Student: The target is a bacterial HicB-like antitoxin domain-containing protein, with this sequence: MRYLVIYEPSDDGFGAYVPDLPGCVAVGDTRAEVEQLIREAIALHVADMRASGQPVPPPTTQSELVELQEA

The starting binder is a nanobody, numbered sequentially rather than by an antibody scheme: QLQLVESGGGLVQAGGSLRLSCTASGFANFMGWFRQGPGKEREFVASIILKIRVTYYADSVKGRFTISRDNAKNTLYLQMNSLKSEDTAVYYCAADQAKLLSLTMSENNFDYWGKGTRVTVSS

Predicted starting complex, target first:
Amino acid sequence: MRYLVIYEPSDDGFGAYVPDLPGCVAVGDTRAEVEQLIREAIALHVADMRASGQPVPPPTTQSELVELQEA
Amino acid sequence: QLQLVESGGGLVQAGGSLRLSCTASGFANFMGWFRQGPGKEREFVASIILKIRVTYYADSVKGRFTISRDNAKNTLYLQMNSLKSEDTAVYYCAADQAKLLSLTMSENNFDYWGKGTRVTVSS
């Protein structure tokens, strides 16, 4: 399973969330810290859902970088 | 120890609006609102990740409630529009200082709680 992670910079660090796993989030001072934390958060989130007998939402969200064409 | 103080509760007619406030005495990474109606268990309402502009809402309040934060005042808000009788509850502010959160919609993920503010929606 491969979940899309969104990283958003802030004035003093970064945050991350997972569109297909609502409530799975991490914050930190650096991008590298948040990359590690969100991986831990995903693992915990999925494990908690399975332990509770809840179905784990499949990864469905996609992303694309679109280049702005200038004349 | 982080302290949370809610205000803004009261009596309002169905269809009306109310704005709740929660002032925090210190730092938090995550904040949210929960509520407990008469004879019901406490349930998630909304949460916000304070470092970035990500919010979560319970399905029952989506489109009617808006969570927001005033960083300068260290204050969390809940704007409640189109109120219904089923919104009658004690509303609690909650916060957490961890760097990650799983299931932010669960009260077990929040370490700090206010005393609550009562909202009554009359027919």

Where do they meet?

Tutor: Binder residues 99 to 103 run along the target's G23 to V27, making backbone hydrogen bonds. The binder's N29, F30, I49 and Y56 cover target V25 and V27, while its I52 and V54 lie against neighboring strands. Binder K51 and K99 form salt bridges with target D12 and E33, and binder S102 meets H45 on a target helix. All structures and changes in binding here come from computation, not measurement.

Student: For the first step, does the binder replacement V54I push affinity up or down?

Tutor: Neither way, by prediction. Valine and isoleucine both rest against target Y17, and the extra carbon finds no new partner. The starting design remains our reference, the best so far.

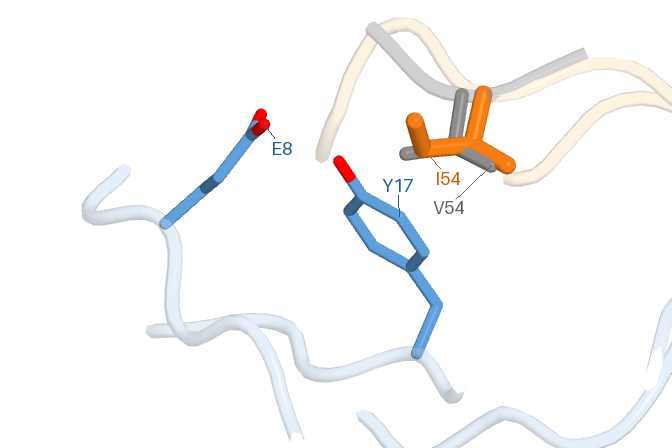
V54I beside target E8 and Y17, with the old side chain gray, the new one orange and target residues blue. Dashes in these pictures mark polar contacts in a single prediction; the text counts only contacts that most of the models share.

Student: Is I52Y worth synthesizing if my goal is tighter binding?

Tutor: No, it is predicted to bind worse. Isoleucine touches target E8 and G15. Tyrosine hydrogen-bonds to the backbone of target F14 and G15, but leaves E8, and binder V54 loses target Y17. The new bonds apparently don't repay the disturbed packing.

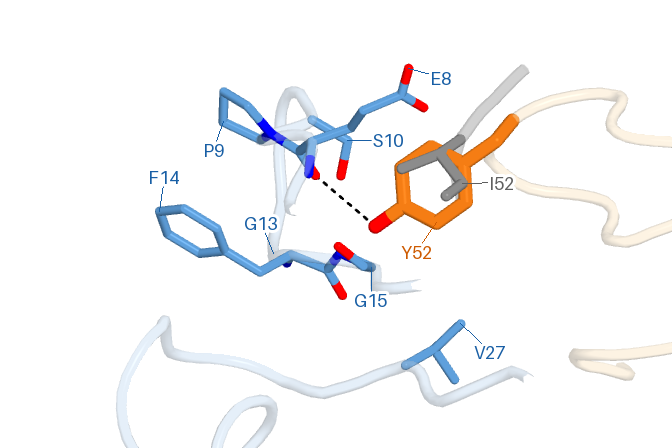
I52Y with target E8, F14 and G15.

Student: Would N29V be considered an affinity-maturing replacement?

Tutor: No, it erodes predicted affinity. Either residue contacts target V27, but with valine the binder's neighboring F30 comes off V27, which may be the cost.

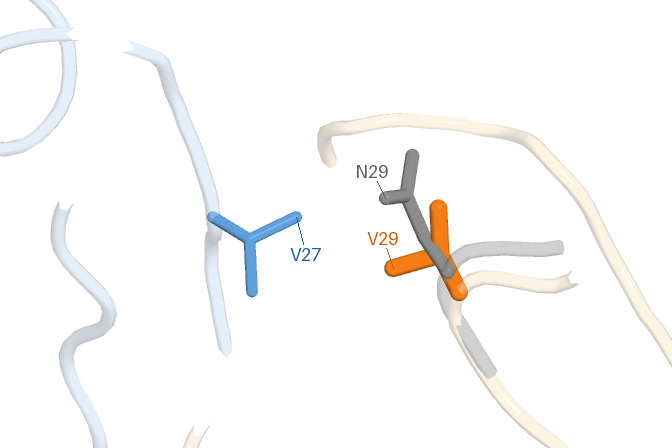
N29V beside target V27.

Student: Is the I52N variant a stronger binder?

Tutor: No, it is modelled as weaker. Asparagine hydrogen-bonds to target E8 but gives up the packing against E8 and G15. As with tyrosine, a polar bond seems a poor exchange for isoleucine's fit.

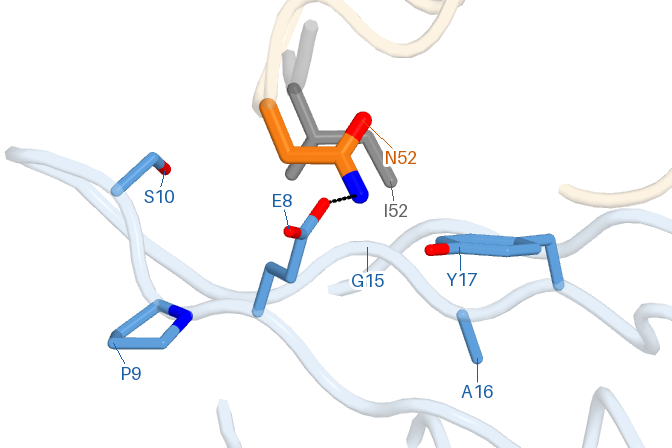
I52N with target E8, G15 and Y17.

Student: Explain what S102P does to binding.

Tutor: It greatly enhances predicted binding. Serine touches and hydrogen-bonds to target H45. Proline keeps that contact, bonds to H45 through its backbone and also reaches target L44. Binder L100 and T104 gain contacts with target L37 and V25, respectively. The rigid, nonpolar ring plausibly suits the helix and settles the surrounding loop. This variant becomes the reference.

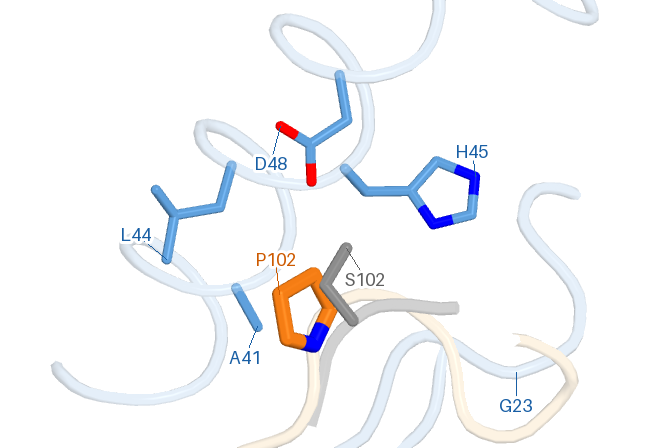
S102P with target A41, L44, H45 and D48.

Student: Does V54L outperform that reference?

Tutor: No, they are expected to perform alike. Leucine leans on target Y17 as valine does, so several aliphatic shapes seem to serve.

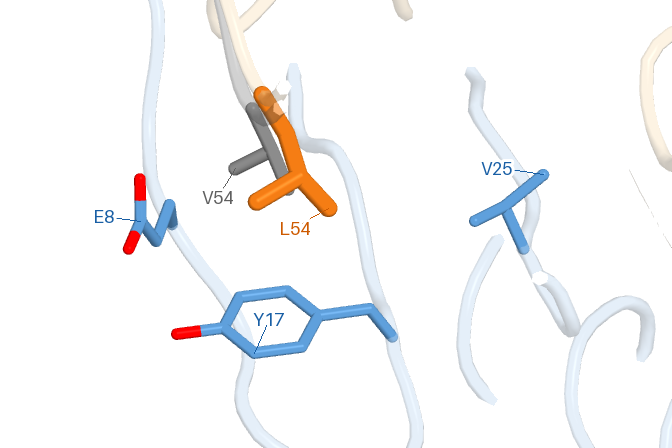
V54L with target E8, Y17 and V25.

Student: I'd welcome your opinion on whether V54Y/Y56F/K99R/L101A moves affinity up or down.

Tutor: Far down, in the prediction. Y54 adds contacts with target V25 and G23, and R99 adds a salt bridge to target D29. But F56 keeps only target P22, losing tyrosine's contacts with G23 and V25, and binder L100 leaves target L37 and A41. A101 retains the backbone bond to target V25. Lost packing may outweigh the gains, though no single replacement can be blamed.

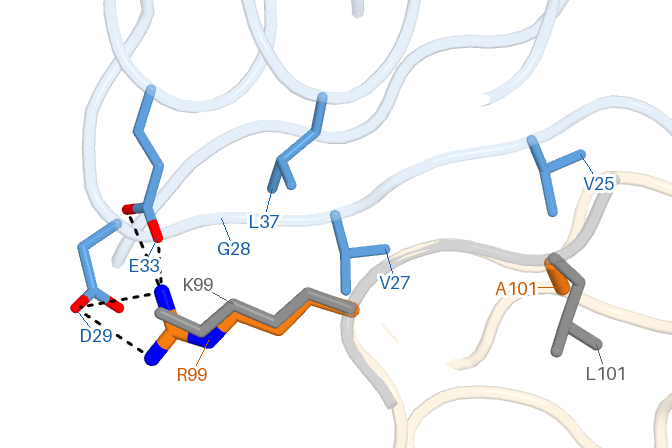
K99R and L101A with target V25, V27, D29 and E33.

Student: Is L103H worth making for tighter binding?

Tutor: Probably not; computed binding looks unchanged. Leucine touches target G23 and histidine touches target H45 instead, apparently an even trade.

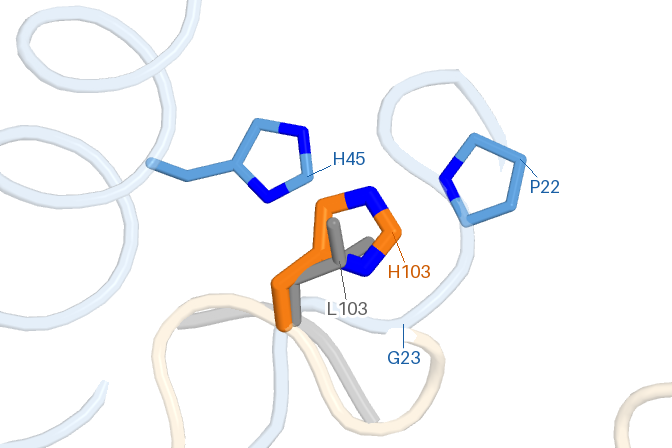
L103H with target P22, G23 and H45.

Student: Would K51L/P102F/T104H/M105V mature affinity?

Tutor: No, predicted affinity falls sharply. L51 spreads across target S10 and D12 to F14, but cannot form lysine's salt bridge with D12. F102 reaches target D48 but lacks proline's rigidity. H104 loses target V25, and V105 loses methionine's hold on target P22 and G23. Any of these could contribute.

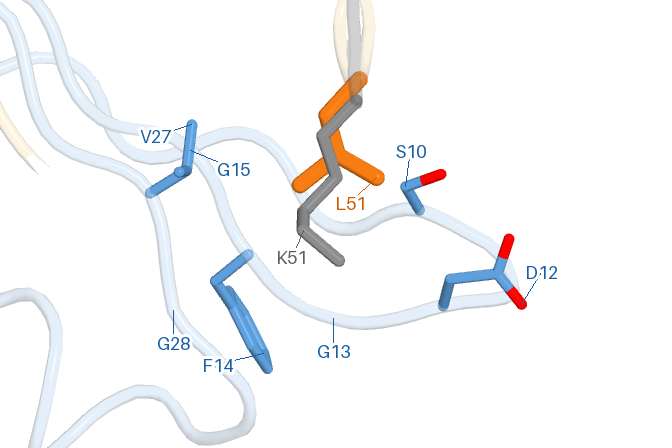
K51L with target S10, D12, F14 and V27.

Student: Does Y56A make a stronger binder?

Tutor: No, a weaker one, as modelled. Tyrosine spans target P22, G23 and V25, whereas alanine makes no lasting contact. With the rest of the binder unchanged, that coverage seems to matter.

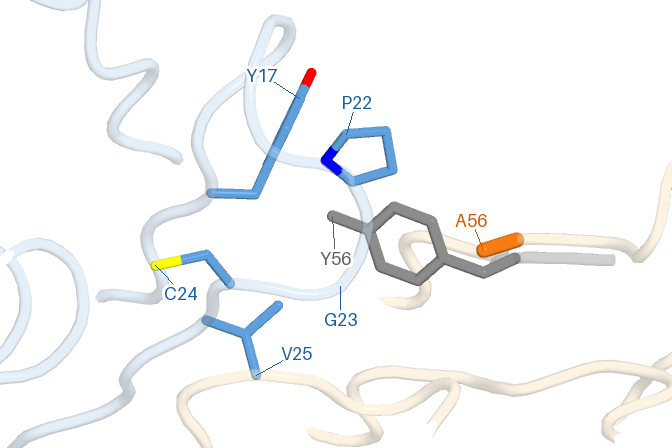
Y56A with target P22, G23 and V25.

Student: What does Y56V do to binding?

Tutor: It severely impairs predicted binding. Valine only grazes target G23, and binder L103 and M105 both lose their packing there. The disturbance may therefore extend beyond the missing ring.

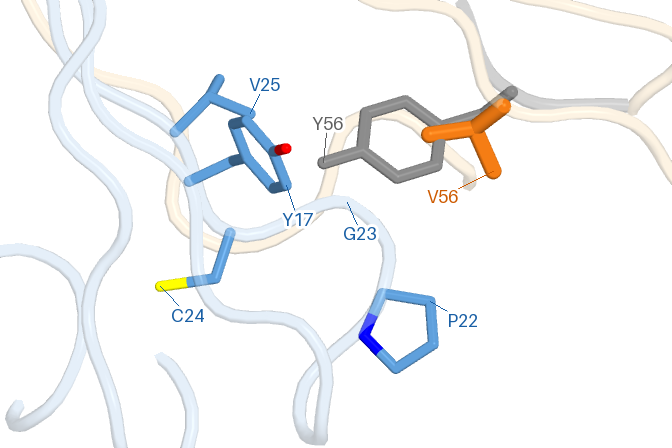
Y56V near target P22, G23 and V25.

Student: Does T104G outperform the reference?

Tutor: No, their computed binding is similar. Glycine loses threonine's packing against target G23 and V25 but keeps the backbone bond to G23. Shifts elsewhere may compensate, including binder L101 settling against target V25.

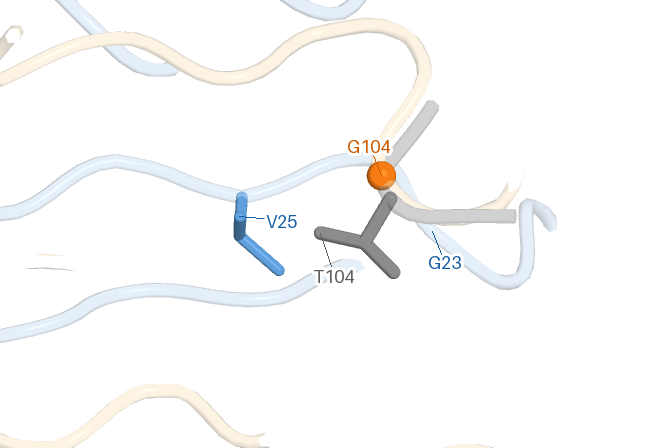
T104G with target G23 and V25.

Student: Which way does F30I/V54I/Y56L/L100T push affinity?

Tutor: Neither direction, the prediction suggests. I30 loses phenylalanine's contacts with target V25, A26 and V27, L56 just brushes target G23, and I54 stays on target Y17. T100 touches target E40 and A41, where leucine touches A26, L37 and A41. Binder K99 gains a salt bridge to target D29, but the contacts don't really explain why so much lost packing is tolerated. The reference stands.

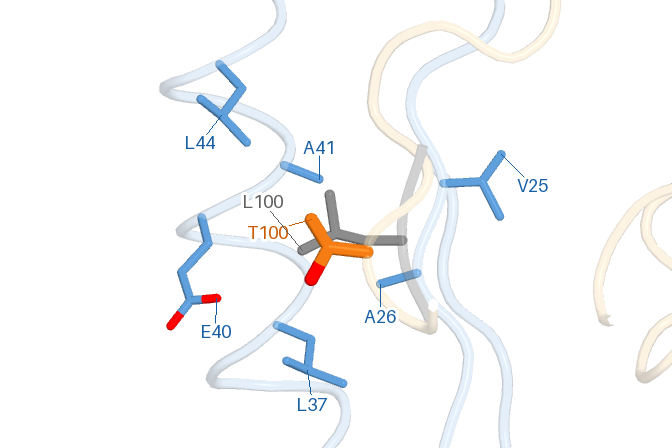
L100T with target A26, L37, E40 and A41.

Student: Is T104I worth synthesizing for a tighter grip?

Tutor: Yes, likely worth it, since predicted binding improves. Isoleucine keeps threonine's backbone bond to target G23 and its contacts with G23 and V25, and binder L101 now packs against V25 too. A larger, fully nonpolar side chain probably suits this hydrophobic spot. T104I joins S102P in the reference.

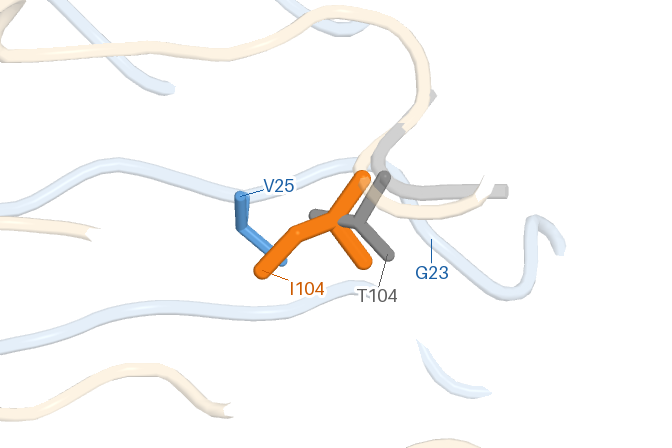
T104I with target G23 and V25.

Student: Would E107Q count as affinity-maturing?

Tutor: No, computed affinity stays flat. Neither residue has a stable contact with the target, so the charge seems to matter little.

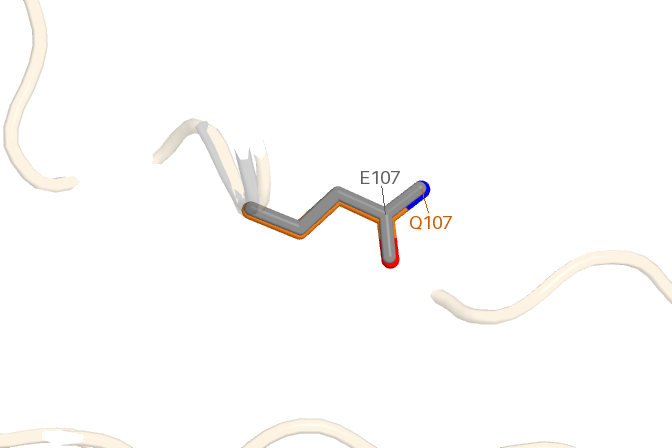
E107Q, with no target residue close enough to be drawn.

Student: Is F30I on its own a stronger binder?

Tutor: No, it is predicted to be far weaker. Phenylalanine lies across target V25, A26 and V27, while isoleucine holds none of them, and binder L100 also loses A26. The ring seems important here. Yet F30I is tolerated within the earlier combination, so its cost apparently depends on the surrounding sequence.

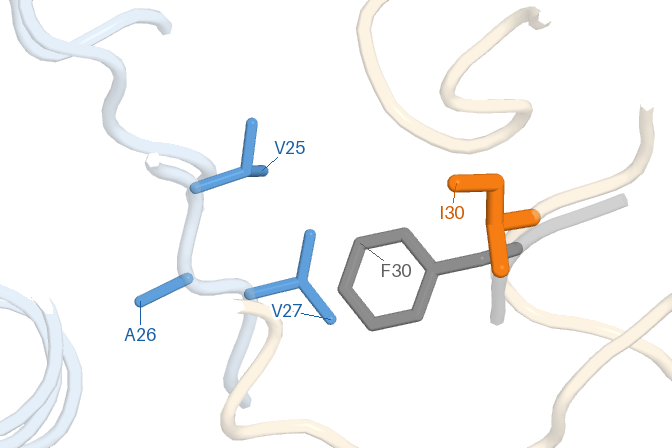
F30I with target V25, A26 and V27.

Student: Explain what the step R53G/D96S/L103N/S106D does to binding.

Tutor: It enhances predicted binding and becomes the reference. Binder positions 53, 96 and 106 have no persistent target contact before or after. Leucine at 103 rests on target G23, whereas asparagine only skims P22, G23 and H45. Binder K99 and M105 also lose some packing. The contacts don't explain the gain, and no one replacement can take the credit.

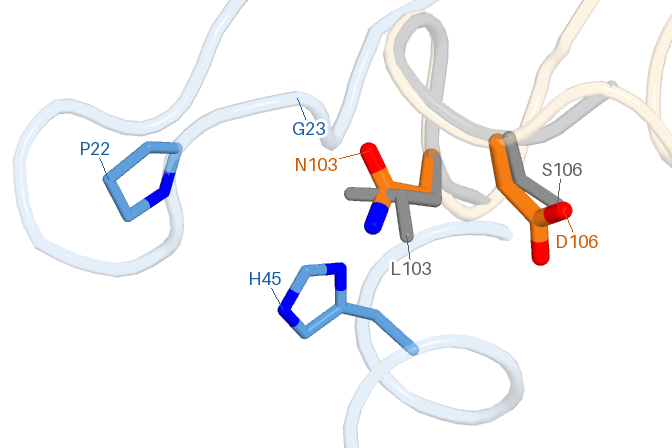
L103N and S106D with target P22, G23 and H45.

Student: Which design is best overall?

Tutor: The one carrying R53G/D96S/S102P/L103N/T104I/S106D. It is predicted to bind far better than the start, with a confidently modelled interface: QLQLVESGGGLVQAGGSLRLSCTASGFANFMGWFRQGPGKEREFVASIILKIGVTYYADSVKGRFTISRDNAKNTLYLQMNSLKSEDTAVYYCAASQAKLLPNIMDENNFDYWGKGTRVTVSS

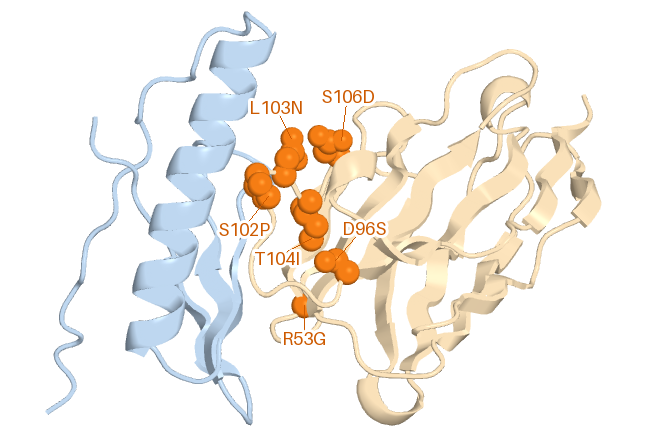
The whole final complex, with the target pale blue, the binder pale orange and side chains that differ from the start as orange spheres.

Student: So what does this target want from a binder?

Tutor: The predictions favor a loop whose backbone at binder positions 99, 101 and 104 pairs with target V27, V25 and G23, surrounded by nonpolar packing. The clearest preferences are proline at 102, against target L44 and H45, and isoleucine at 104, against target G23 and V25. The favored design also keeps aromatic F30 and Y56 around target V25, isoleucine at 52, and lysines at 51 and 99 facing target D12 and E33, although those lysines are never varied alone.

Binder position 54 accepts valine, isoleucine or leucine, and 103 and 107 show some freedom. The predictions argue against valine at 29, tyrosine or asparagine at 52, and removing the ring at 30 or 56 as a lone replacement. An added hydrogen bond or salt bridge should not be expected to help when it comes at the price of existing packing.